A phenylalanine on one helix of the target lies amid a binding site otherwise rich in charged and polar side chains. The target is the BTB/POZ domain-containing protein At4g08455 from Arabidopsis thaliana, and the binder is a nanobody. Every structure and effect described here is predicted, and none rests on a binding measurement.

Target sequence: MRCISCREEYLPRNAGTCKECYVEAGETEEELKREIDDLKAKVAFLRLSSSLDHGTSSTSRSFTDVVLIASEDNAGSPPIPAHKSVLVSRSPVFKAMLENEMEESLSGTIKISDVSYDALRTFVYYLYTAEACLDEQMACDLLVMSEKYQVKHLKSYCERFLVTKLSPDNSLMTYAFAHQHNAKHVLDAALSQIVENMDKLTKREEYMELVEKDPRLIVEIYEAYLSKQVNTAAGGTSTSKTS

Starting nanobody, numbered sequentially along its chain: EVQLVESGGGLVQPGGSLRLSCAASGFTFSKYAMYWVRQAPGKGLEWVSEISSSGSYTKYPDSVKGRFTISRDNAKNTLYLQMNSLRPEDTAVYYCAAGSYRAKGFPTSEYFDYRGQGTLVTVSS

The predicted pose of the binder on its target:
Amino acid sequence: MRCISCREEYLPRNAGTCKECYVEAGETEEELKREIDDLKAKVAFLRLSSSLDHGTSSTSRSFTDVVLIASEDNAGSPPIPAHKSVLVSRSPVFKAMLENEMEESLSGTIKISDVSYDALRTFVYYLYTAEACLDEQMACDLLVMSEKYQVKHLKSYCERFLVTKLSPDNSLMTYAFAHQHNAKHVLDAALSQIVENMDKLTKREEYMELVEKDPRLIVEIYEAYLSKQVNTAAGGTSTSKTS
Amino acid sequence: EVQLVESGGGLVQPGGSLRLSCAASGFTFSKYAMYWVRQAPGKGLEWVSEISSSGSYTKYPDSVKGRFTISRDNAKNTLYLQMNSLRPEDTAVYYCAAGSYRAKGFPTSEYFDYRGQGTLVTVSS
């Protein structure tokens, strides 16, 4: 029997691994656990979240030097106080905006149209803590903001969340959204969901609307479907498409 | 930097014409359905026009159908609105917006991924 890890032959004791690789895997696991605990302690030391609140109190942000304002309704949305140093360190876009003496740097006000107060508040909280309370809509909103402000970590976070929320009911719209925003992990997962449910989804109004409004997406879906059918018809002999 | 910059607004007499432009940058313009929306003083946003990502599909509400024409030039990343036979009730700030494939509102999305700062159109004698 060959060990699946080191390929050395061994007497069967541990389902496809030799004794030496099994022990080494256990030691590696303990080393990784210690590293995770150490990283958690470092994160706790560095985190700026101790008094942050999702828009309920400005006193949690002492020594703030900039405010962010959501949408065109200046009278309806509270300003969100923040620190220029945090914004600049997390976003190349805010860095360019605030370091180049643009109007926002001089006035201390950043107006952001096209975003709700709740989305902006959650976005700012993420810049401080690397955490956000997500639902499907918030994940989409923050993914768009993460592209606009080039916050790669947040984009990945939103993508992982959206993948966990995929279902046949939302796969077409999620695919179209992921295609717009180059969200590859979500795109690939949504495409798989569509292909596996193709017979039902091609009859939905959403599908017909995509045919009319963005037929390139439909071509890509059918190309993926045809590729799967070829592999299935070959009886399990896989022929990879060359790129 | 995502930007949508509207231009071409101004003062015009009833029955006149204006052509609005919207210059887009910082995102893949050709992947987005585009919209014109407007906001009259003291009123909410009103949808004015929609154009598909390729430009092959357009849609208008009855209030502007036959008078307004939306178009786009994907090579120049520019959206246009030709407004003819203007009326005093067309007075508003006009915004261009990029459509969202988010969970709601397809094809009549009320949600936009991006929206510009607007250009004022005043129709008055």
């Amino acid at each position: 029997m060959r060990c699946i890890s080191c390929r050395e032959e061994y007497l069967p004791r541990n389902a496809g691994t030799c004794k030496e690789c099994y022990v080494e895997a256990g030691e590696t696991e303990e080393e990784l656990k210690r590293e995770i605990d150490d990283l958690k302690a470092k994160v706790a030391f560095l985190r700026l979240s101790s008094s942050l609140d999702h828009g309920t109190s400005s006193t949690s942000r002492s020594f703030t030097d900039v405010v962010l304002i959501a949408s065109e309704d200046n009278a309806g949305s509270p300003p969100i106080p923040a620190h220029k140093s945090v914004l600049v360190s997390r976003s190349p876009v805010f860095k360019a905006m605030l370091e180049n003496e643009m109007e926002e740097s001089l006035s201390g006000t950043i107006k952001i149209s096209d975003v709700s107060y709740d989305a902006l508040r959650t976005f700012v909280y993420y810049l401080y803590t690397a955490e956000a309370c997500l639902d499907e809509q918030m994940a989409c909103d923050l993914l768009v903001m993460s592209e606009k402000y080039q916050v790669k970590h947040l984009k990945s976070y939103c993508e992982r969340f959206l993948v966990t929320k995929l279902s046949p009911d939302n796969s077409l719209m999620t695919y179209a959204f992921a295609h717009q925003h180059n969200a590859k992990h979500v795109l690939d997962a949504a495409l798989s969901q569509i292909v596996e449910n193709m017979d039902k989804l091609t009859k939905r109004e959403e599908y017909m609307e995509l045919v009319e409004k963005d037929p390139r997406l439909i071509v890509e879906i059918y190309e993926a479907y045809l590729s799967k059918q070829v592999n299935t018809a070959a009886g399990g002999t896989s022929t990879s498409k060359t790129s | 930097e995502v930007q949508l910059v509207e231009s071409g607004g101004g003062l015009v007499q009833p029955g006149g014409s204006l052509r609005l432009s919207c210059a887009a940058s910082g995102f893949t313009f050709s992947k987005y359905a585009m919209y014109w929306v407007r906001q009259a003083p003291g009123k909410g946003l009103e949808w004015v026009s929609e154009i598909s990502s390729s430009g092959s599909y357009t849609k208008y509400p009855d209030s502007v159908k036959g008078r307004f024409t939306i178009s786009r030039d994907n090579a120049k990343n520019t959206l246009y609105l030709q407004m003819n036979s203007l009326r005093p009730e067309d007075t508003a700030v006009y915004y261009c917006a990029a459509g969202s494939y988010r969970a709601k509102g397809f094809p009549t999305s009320e949600y936009f991924d991006y929206r510009g700062q607007g250009t004022l159109v005043t129709v008055s004698s």

That phenylalanine is target Phe177, and the binder's CDR3 loop meets it with Tyr101 and Arg102. CDR1 lies against target His179 and Gln180, while CDR2 gathers around target Lys213. Each mutant is made from the best design so far, called the parent, and compared with it.

The combined substitution of binder Arg102 to Lys, Ala103 to Val and Lys104 to Arg probably reduces predicted affinity. Arg102 rests against target Cys140 and Phe177 and forms a salt bridge with Asp141, whereas the shorter lysine only grazes target Met173. Val103 gains contact with target Met173, Thr174 and Phe177, and Arg104 pairs with target Glu206 and Glu209. The loss at 102 may outweigh these gains, though the mutations are not tested separately. The parent stays.

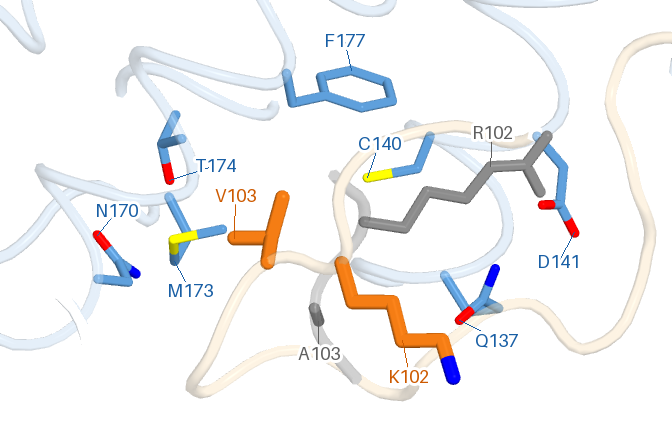
Binder Ala103 to Val and Arg102 to Lys near target Cys140, Asp141 and Phe177, with old side chains gray, new ones orange and target residues blue. The close-ups each come from a single predicted structure, whose polar contacts are dashed; the description keeps to bonds found in a majority of the models.

Mutating binder Ala103 to Pro and Ser109 to Lys appears to improve modelled binding. Ala103 has no lasting contact, but proline settles against target Cys140. Elsewhere, binder Phe106 picks up target Glu206, and binder Tyr114 reaches target Lys148. Proline offers a nonpolar ring and restricts the backbone, which may steady the loop. Position 109 has no stable partner before or after, although its contribution cannot be excluded. Both mutations are carried forward.

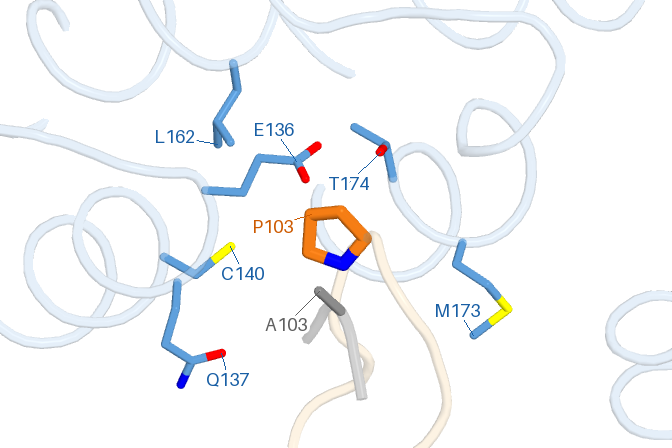
Binder Ala103 to Pro near target Cys140, Met173 and Thr174.

The model suggests that binder Gly105 to Pro leaves affinity far lower than before. The glycine only brushes target Met173, yet the mutant cannot be placed reliably on the target. So small a contact hardly explains the loss. Glycine allows backbone angles that proline forbids, and this particular version of the loop may need them. The mutation is dropped.

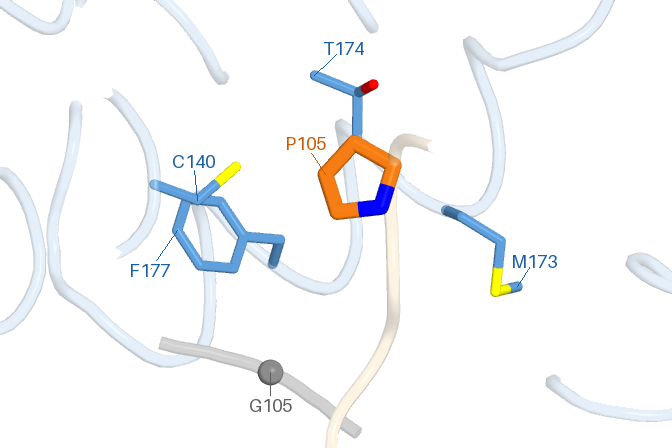
Binder Gly105 to Pro near target Met173 and Phe177, with the parent laid onto the new pose.

The computed affinity of the mutant carrying binder Pro103 to Val, Phe106 to Trp and Lys109 to Ser, set against the parent, comes out far behind. In the parent, Pro103 touches target Cys140, and Phe106 lies among target Met173, Glu206, Glu209, Leu210 and Lys213. The mutant has no trustworthy binding position from which to read new contacts. A looser backbone or the bulkier ring could be responsible, but no single mutation can be blamed, and none is kept.

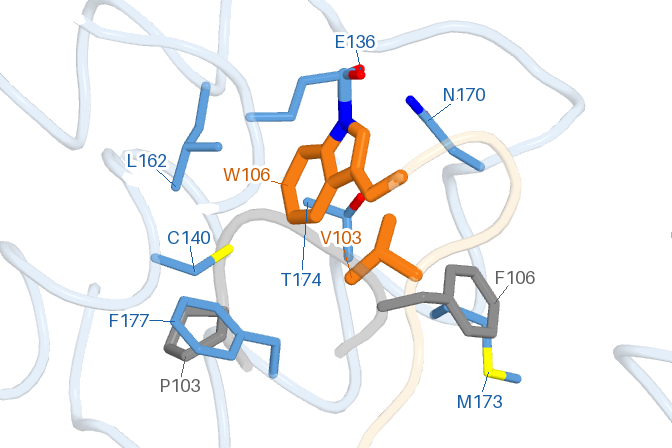
Binder Phe106 to Trp and Pro103 to Val near target Cys140, Met173 and Phe177, with the parent laid onto the new pose.

For the binder Ser53 to Gln mutant, predicted affinity holds steady. This CDR2 serine just reaches target Lys213 and Asp214, while the longer glutamine lies against Asp214 and hydrogen-bonds to it. A new hydrogen bond need not bring a net gain, since both partners must give up bonds to water. The parent is unchanged.

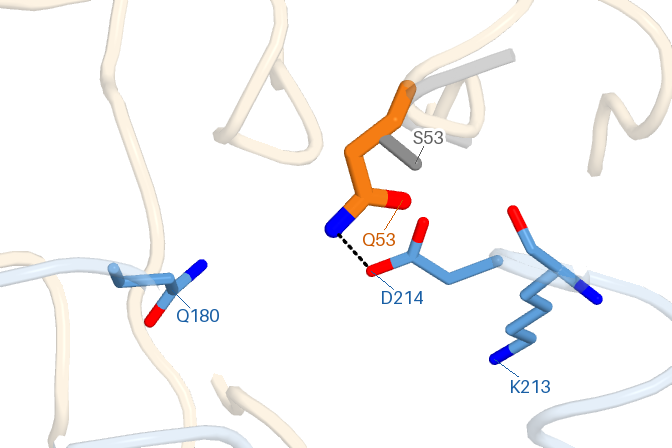
Binder Ser53 to Gln near target Lys213 and Asp214.

The double substitution of binder Ser53 to Gln and Ser54 to Asp is neutral with respect to predicted affinity. Gln53 again bonds to target Asp214, and Asp54 skims target Pro215 and Arg216, where serine had no regular contact. Binder Tyr57 gains a hydrogen bond to target Glu212, but binder Glu50, Ser52 and Tyr57 all lose contacts with target Lys213. CDR2 seems to trade one set of interactions for another, and the pair is not adopted here.

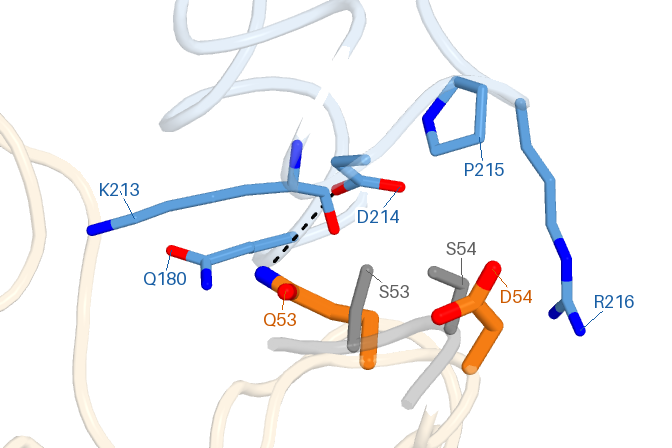
Binder Ser53 to Gln and Ser54 to Asp near target Lys213, Asp214, Pro215 and Arg216.

Changing binder Lys104 to Phe, Phe106 to Ser and Glu110 to Gln appears to improve computed binding. Lys104 scarcely meets target Glu136 and Glu206, whereas Phe104 nestles among target Glu136, Leu162, Lys165 and Asn170. An aromatic ring suits the leucine and the carbon stems of its polar neighbours. Ser106 gives up all the contacts of the old ring, and position 110 still has no lasting partner. Meanwhile binder Pro103 extends onto target Met173, Thr174 and Phe177. The gain plausibly comes from this repacking, though the credit belongs to the set. All three mutations pass into the new parent.

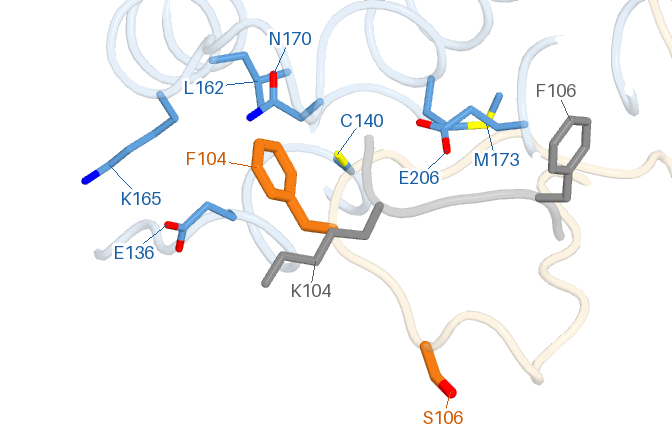
Binder Lys104 to Phe and Phe106 to Ser near target Glu136, Leu162, Lys165, Asn170 and Met173.

The model suggests that binder Asp113 to Leu leaves affinity slightly lower than before. This aspartate, late in CDR3, touches target Val144 and hydrogen-bonds to target His181. Leucine keeps the valine contact but has no polar group for the histidine, and binder Lys31 also loses its hold on target His179. The position seems to benefit from a hydrogen-bonding side chain, and Asp113 stays.

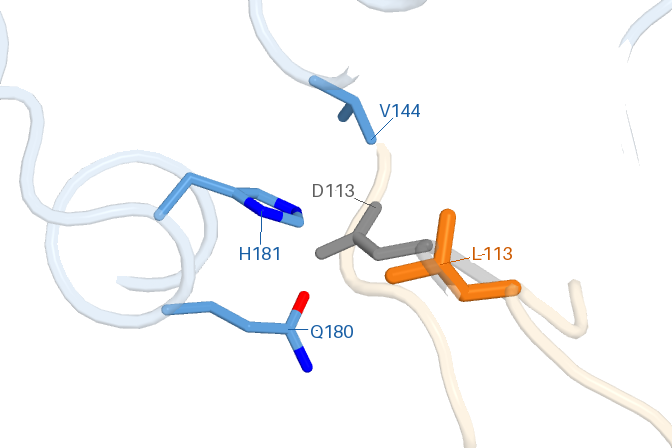
Binder Asp113 to Leu near target Val144, Gln180 and His181.

Set against the parent, the predicted affinity of the binder Ser54 to Asp mutant comes out behind. Unlike the serine, the aspartate leans on target Pro215, which offers its charge no partner. Contacts around target Lys213 are reshuffled, and binder Tyr32 loses its hydrogen bond to target His181. These mixed changes do not single out a cause. The parent is retained.

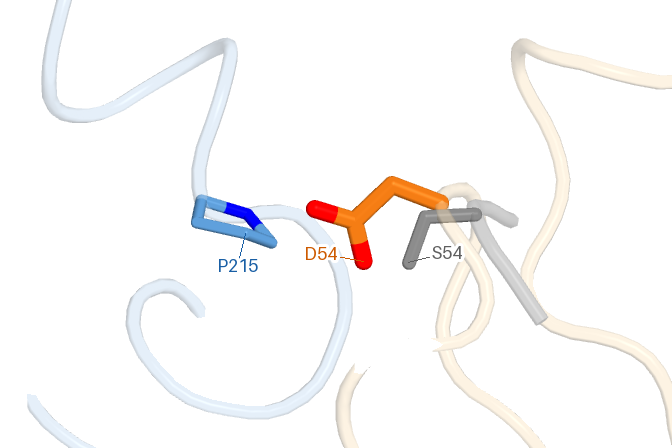
Binder Ser54 to Asp beside target Pro215.

For the mutant combining binder Ser53 to Gln and Ser54 to Asp on the current parent, modelled affinity improves. Here Ser53 already hydrogen-bonds to target Asp214, and glutamine keeps that bond while adding close packing. Asp54 only grazes target Pro215. The bond from binder Tyr32 to target His181 is lost, but this time the contacts with target Lys213 survive.

Since Asp54 alone is unfavorable on this parent, Gln53 appears to make the difference, at least alongside Asp54. The same pair was neutral before the latest CDR3 changes, so a mutation's value can depend on another loop. Both mutations are carried forward.

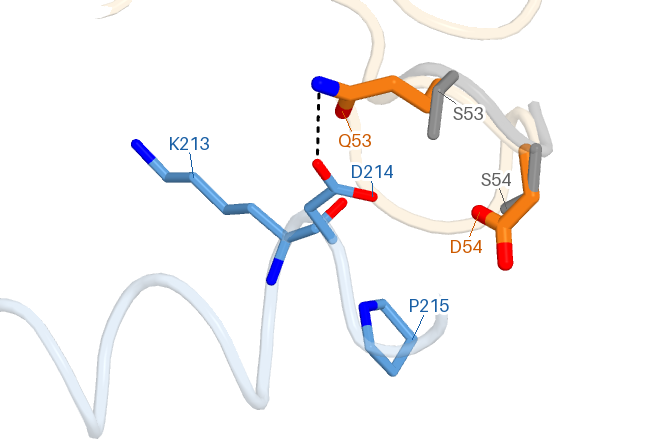
Binder Ser53 to Gln and Ser54 to Asp near target Lys213, Asp214 and Pro215.

The triple substitution of binder Thr28 to Tyr, Gly105 to Pro and Pro107 to Gly greatly reduces predicted affinity. Thr28 in CDR1 and Pro107 in CDR3 have no persistent target contacts, and Gly105 merely brushes target Gln137. No reliable arrangement of the mutant complex emerges, so the contacts leave this result unexplained. The mutant is discarded.

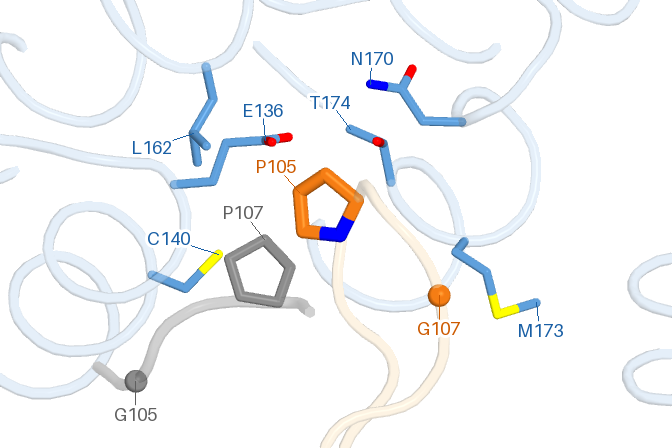
Binder Gly105 to Pro and Pro107 to Gly near target Glu136, Asn170 and Met173, with the parent laid onto the new pose.

Binder Glu50 to Asp appears to have essentially no effect on modelled binding. Shortening this CDR2 side chain by one carbon breaks its salt bridge with target Lys213, and binder Tyr57 also leaves that lysine. New contacts may compensate, including a salt bridge from binder framework Arg115 to target Glu72. The parent keeps Glu50.

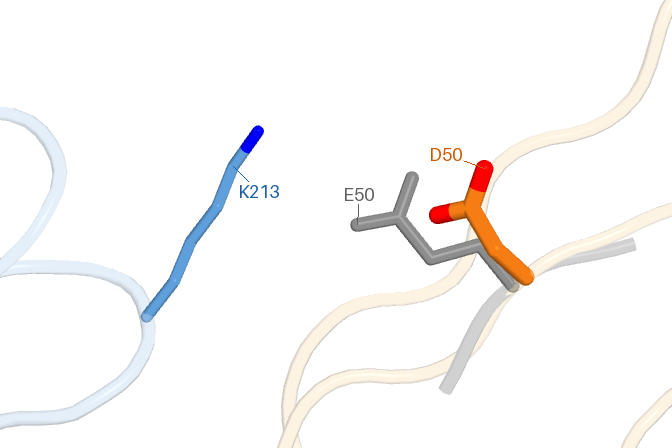
Binder Glu50 to Asp near target Lys213.

The model suggests that binder Gly26 to Arg, Gly105 to Pro and Pro107 to Gly together leave affinity about where it was. None of the new residues, including Arg26 in CDR1, engages the target consistently, and the light touch of Gly105 on target Gln137 disappears. Binder Phe104 gains target Cys140 while binder Pro103 loses target Met173, perhaps an even exchange. The parent stands.

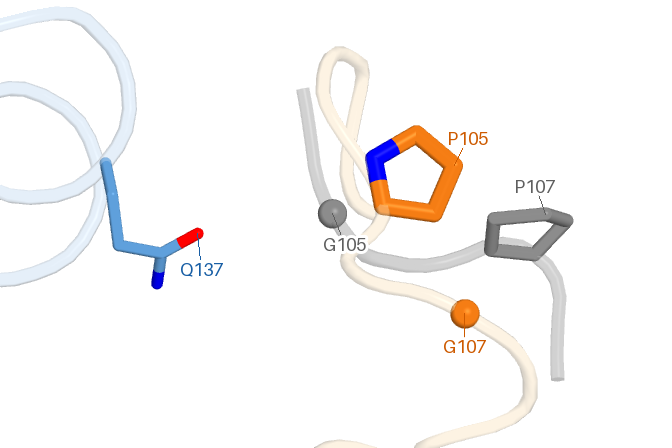
Binder Gly105 to Pro and Pro107 to Gly near target Gln137.

With only binder Gly105 to Pro and Pro107 to Gly, computed affinity comes out slightly behind the parent's. Position 105 again loses its faint contact with target Gln137, position 107 finds no partner, and binder Phe104 gains target Cys140. Proline at 105 is therefore not always severely disruptive. Adding Tyr28 to this binder pair gives a large predicted loss, whereas adding Arg26 gives a neutral result, and direct contacts explain neither effect. The pair is not kept.

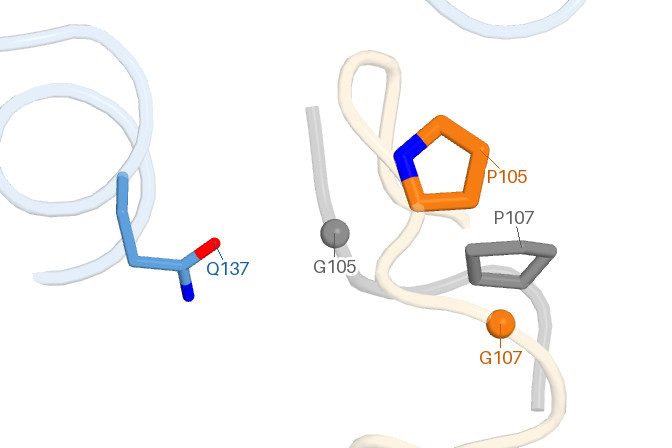
Target Gln137 with the binder mutations Gly105 to Pro and Pro107 to Gly.

The best design carries Ser53 to Gln, Ser54 to Asp, Ala103 to Pro, Lys104 to Phe, Phe106 to Ser, Ser109 to Lys and Glu110 to Gln. It is predicted to bind far better than the starting nanobody, and its interface is modelled with confidence.

Final sequence: EVQLVESGGGLVQPGGSLRLSCAASGFTFSKYAMYWVRQAPGKGLEWVSEISQDGSYTKYPDSVKGRFTISRDNAKNTLYLQMNSLRPEDTAVYYCAAGSYRPFGSPTKQYFDYRGQGTLVTVSS

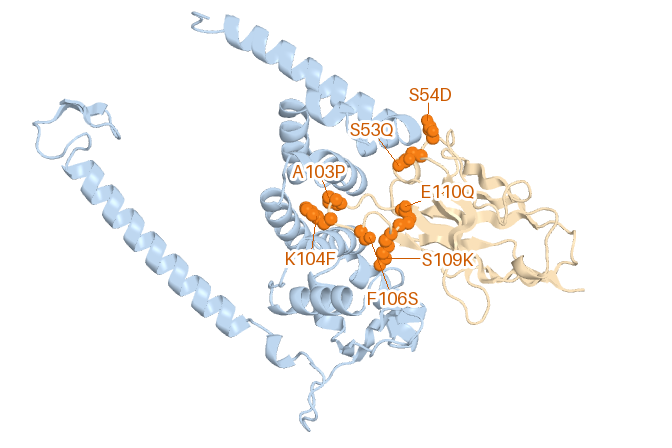
The whole final complex, with the target pale blue, the binder pale orange and side chains that differ from the start as orange spheres.

Against this target, the predictions favor a CDR3 that concentrates its contacts in binder positions 101 to 104. Tyr101, never varied, lays its ring against target Met173, Ala176, Phe177, Gln180 and Leu210 and hydrogen-bonds to Asp214. Position 102 probably wants arginine to reach target Asp141. The favored combinations put proline at 103, against target Cys140 and Phe177, and an aromatic ring at 104, beside target Leu162. With those in place, binder position 106 can be small.

Around this core, the predictions favor polar partners: binder Lys31 for target His179 and Asn182, binder Asp113 for target His181, and binder Gln53, together with Asp54, for target Asp214. The salt bridge from binder Glu50 appears dispensable. In the binder, they argue against Asp54 without Gln53 and, mildly, against leucine at 113. They also favor keeping glycine at 105, since no mutant with proline there improves on its parent and some fall far behind.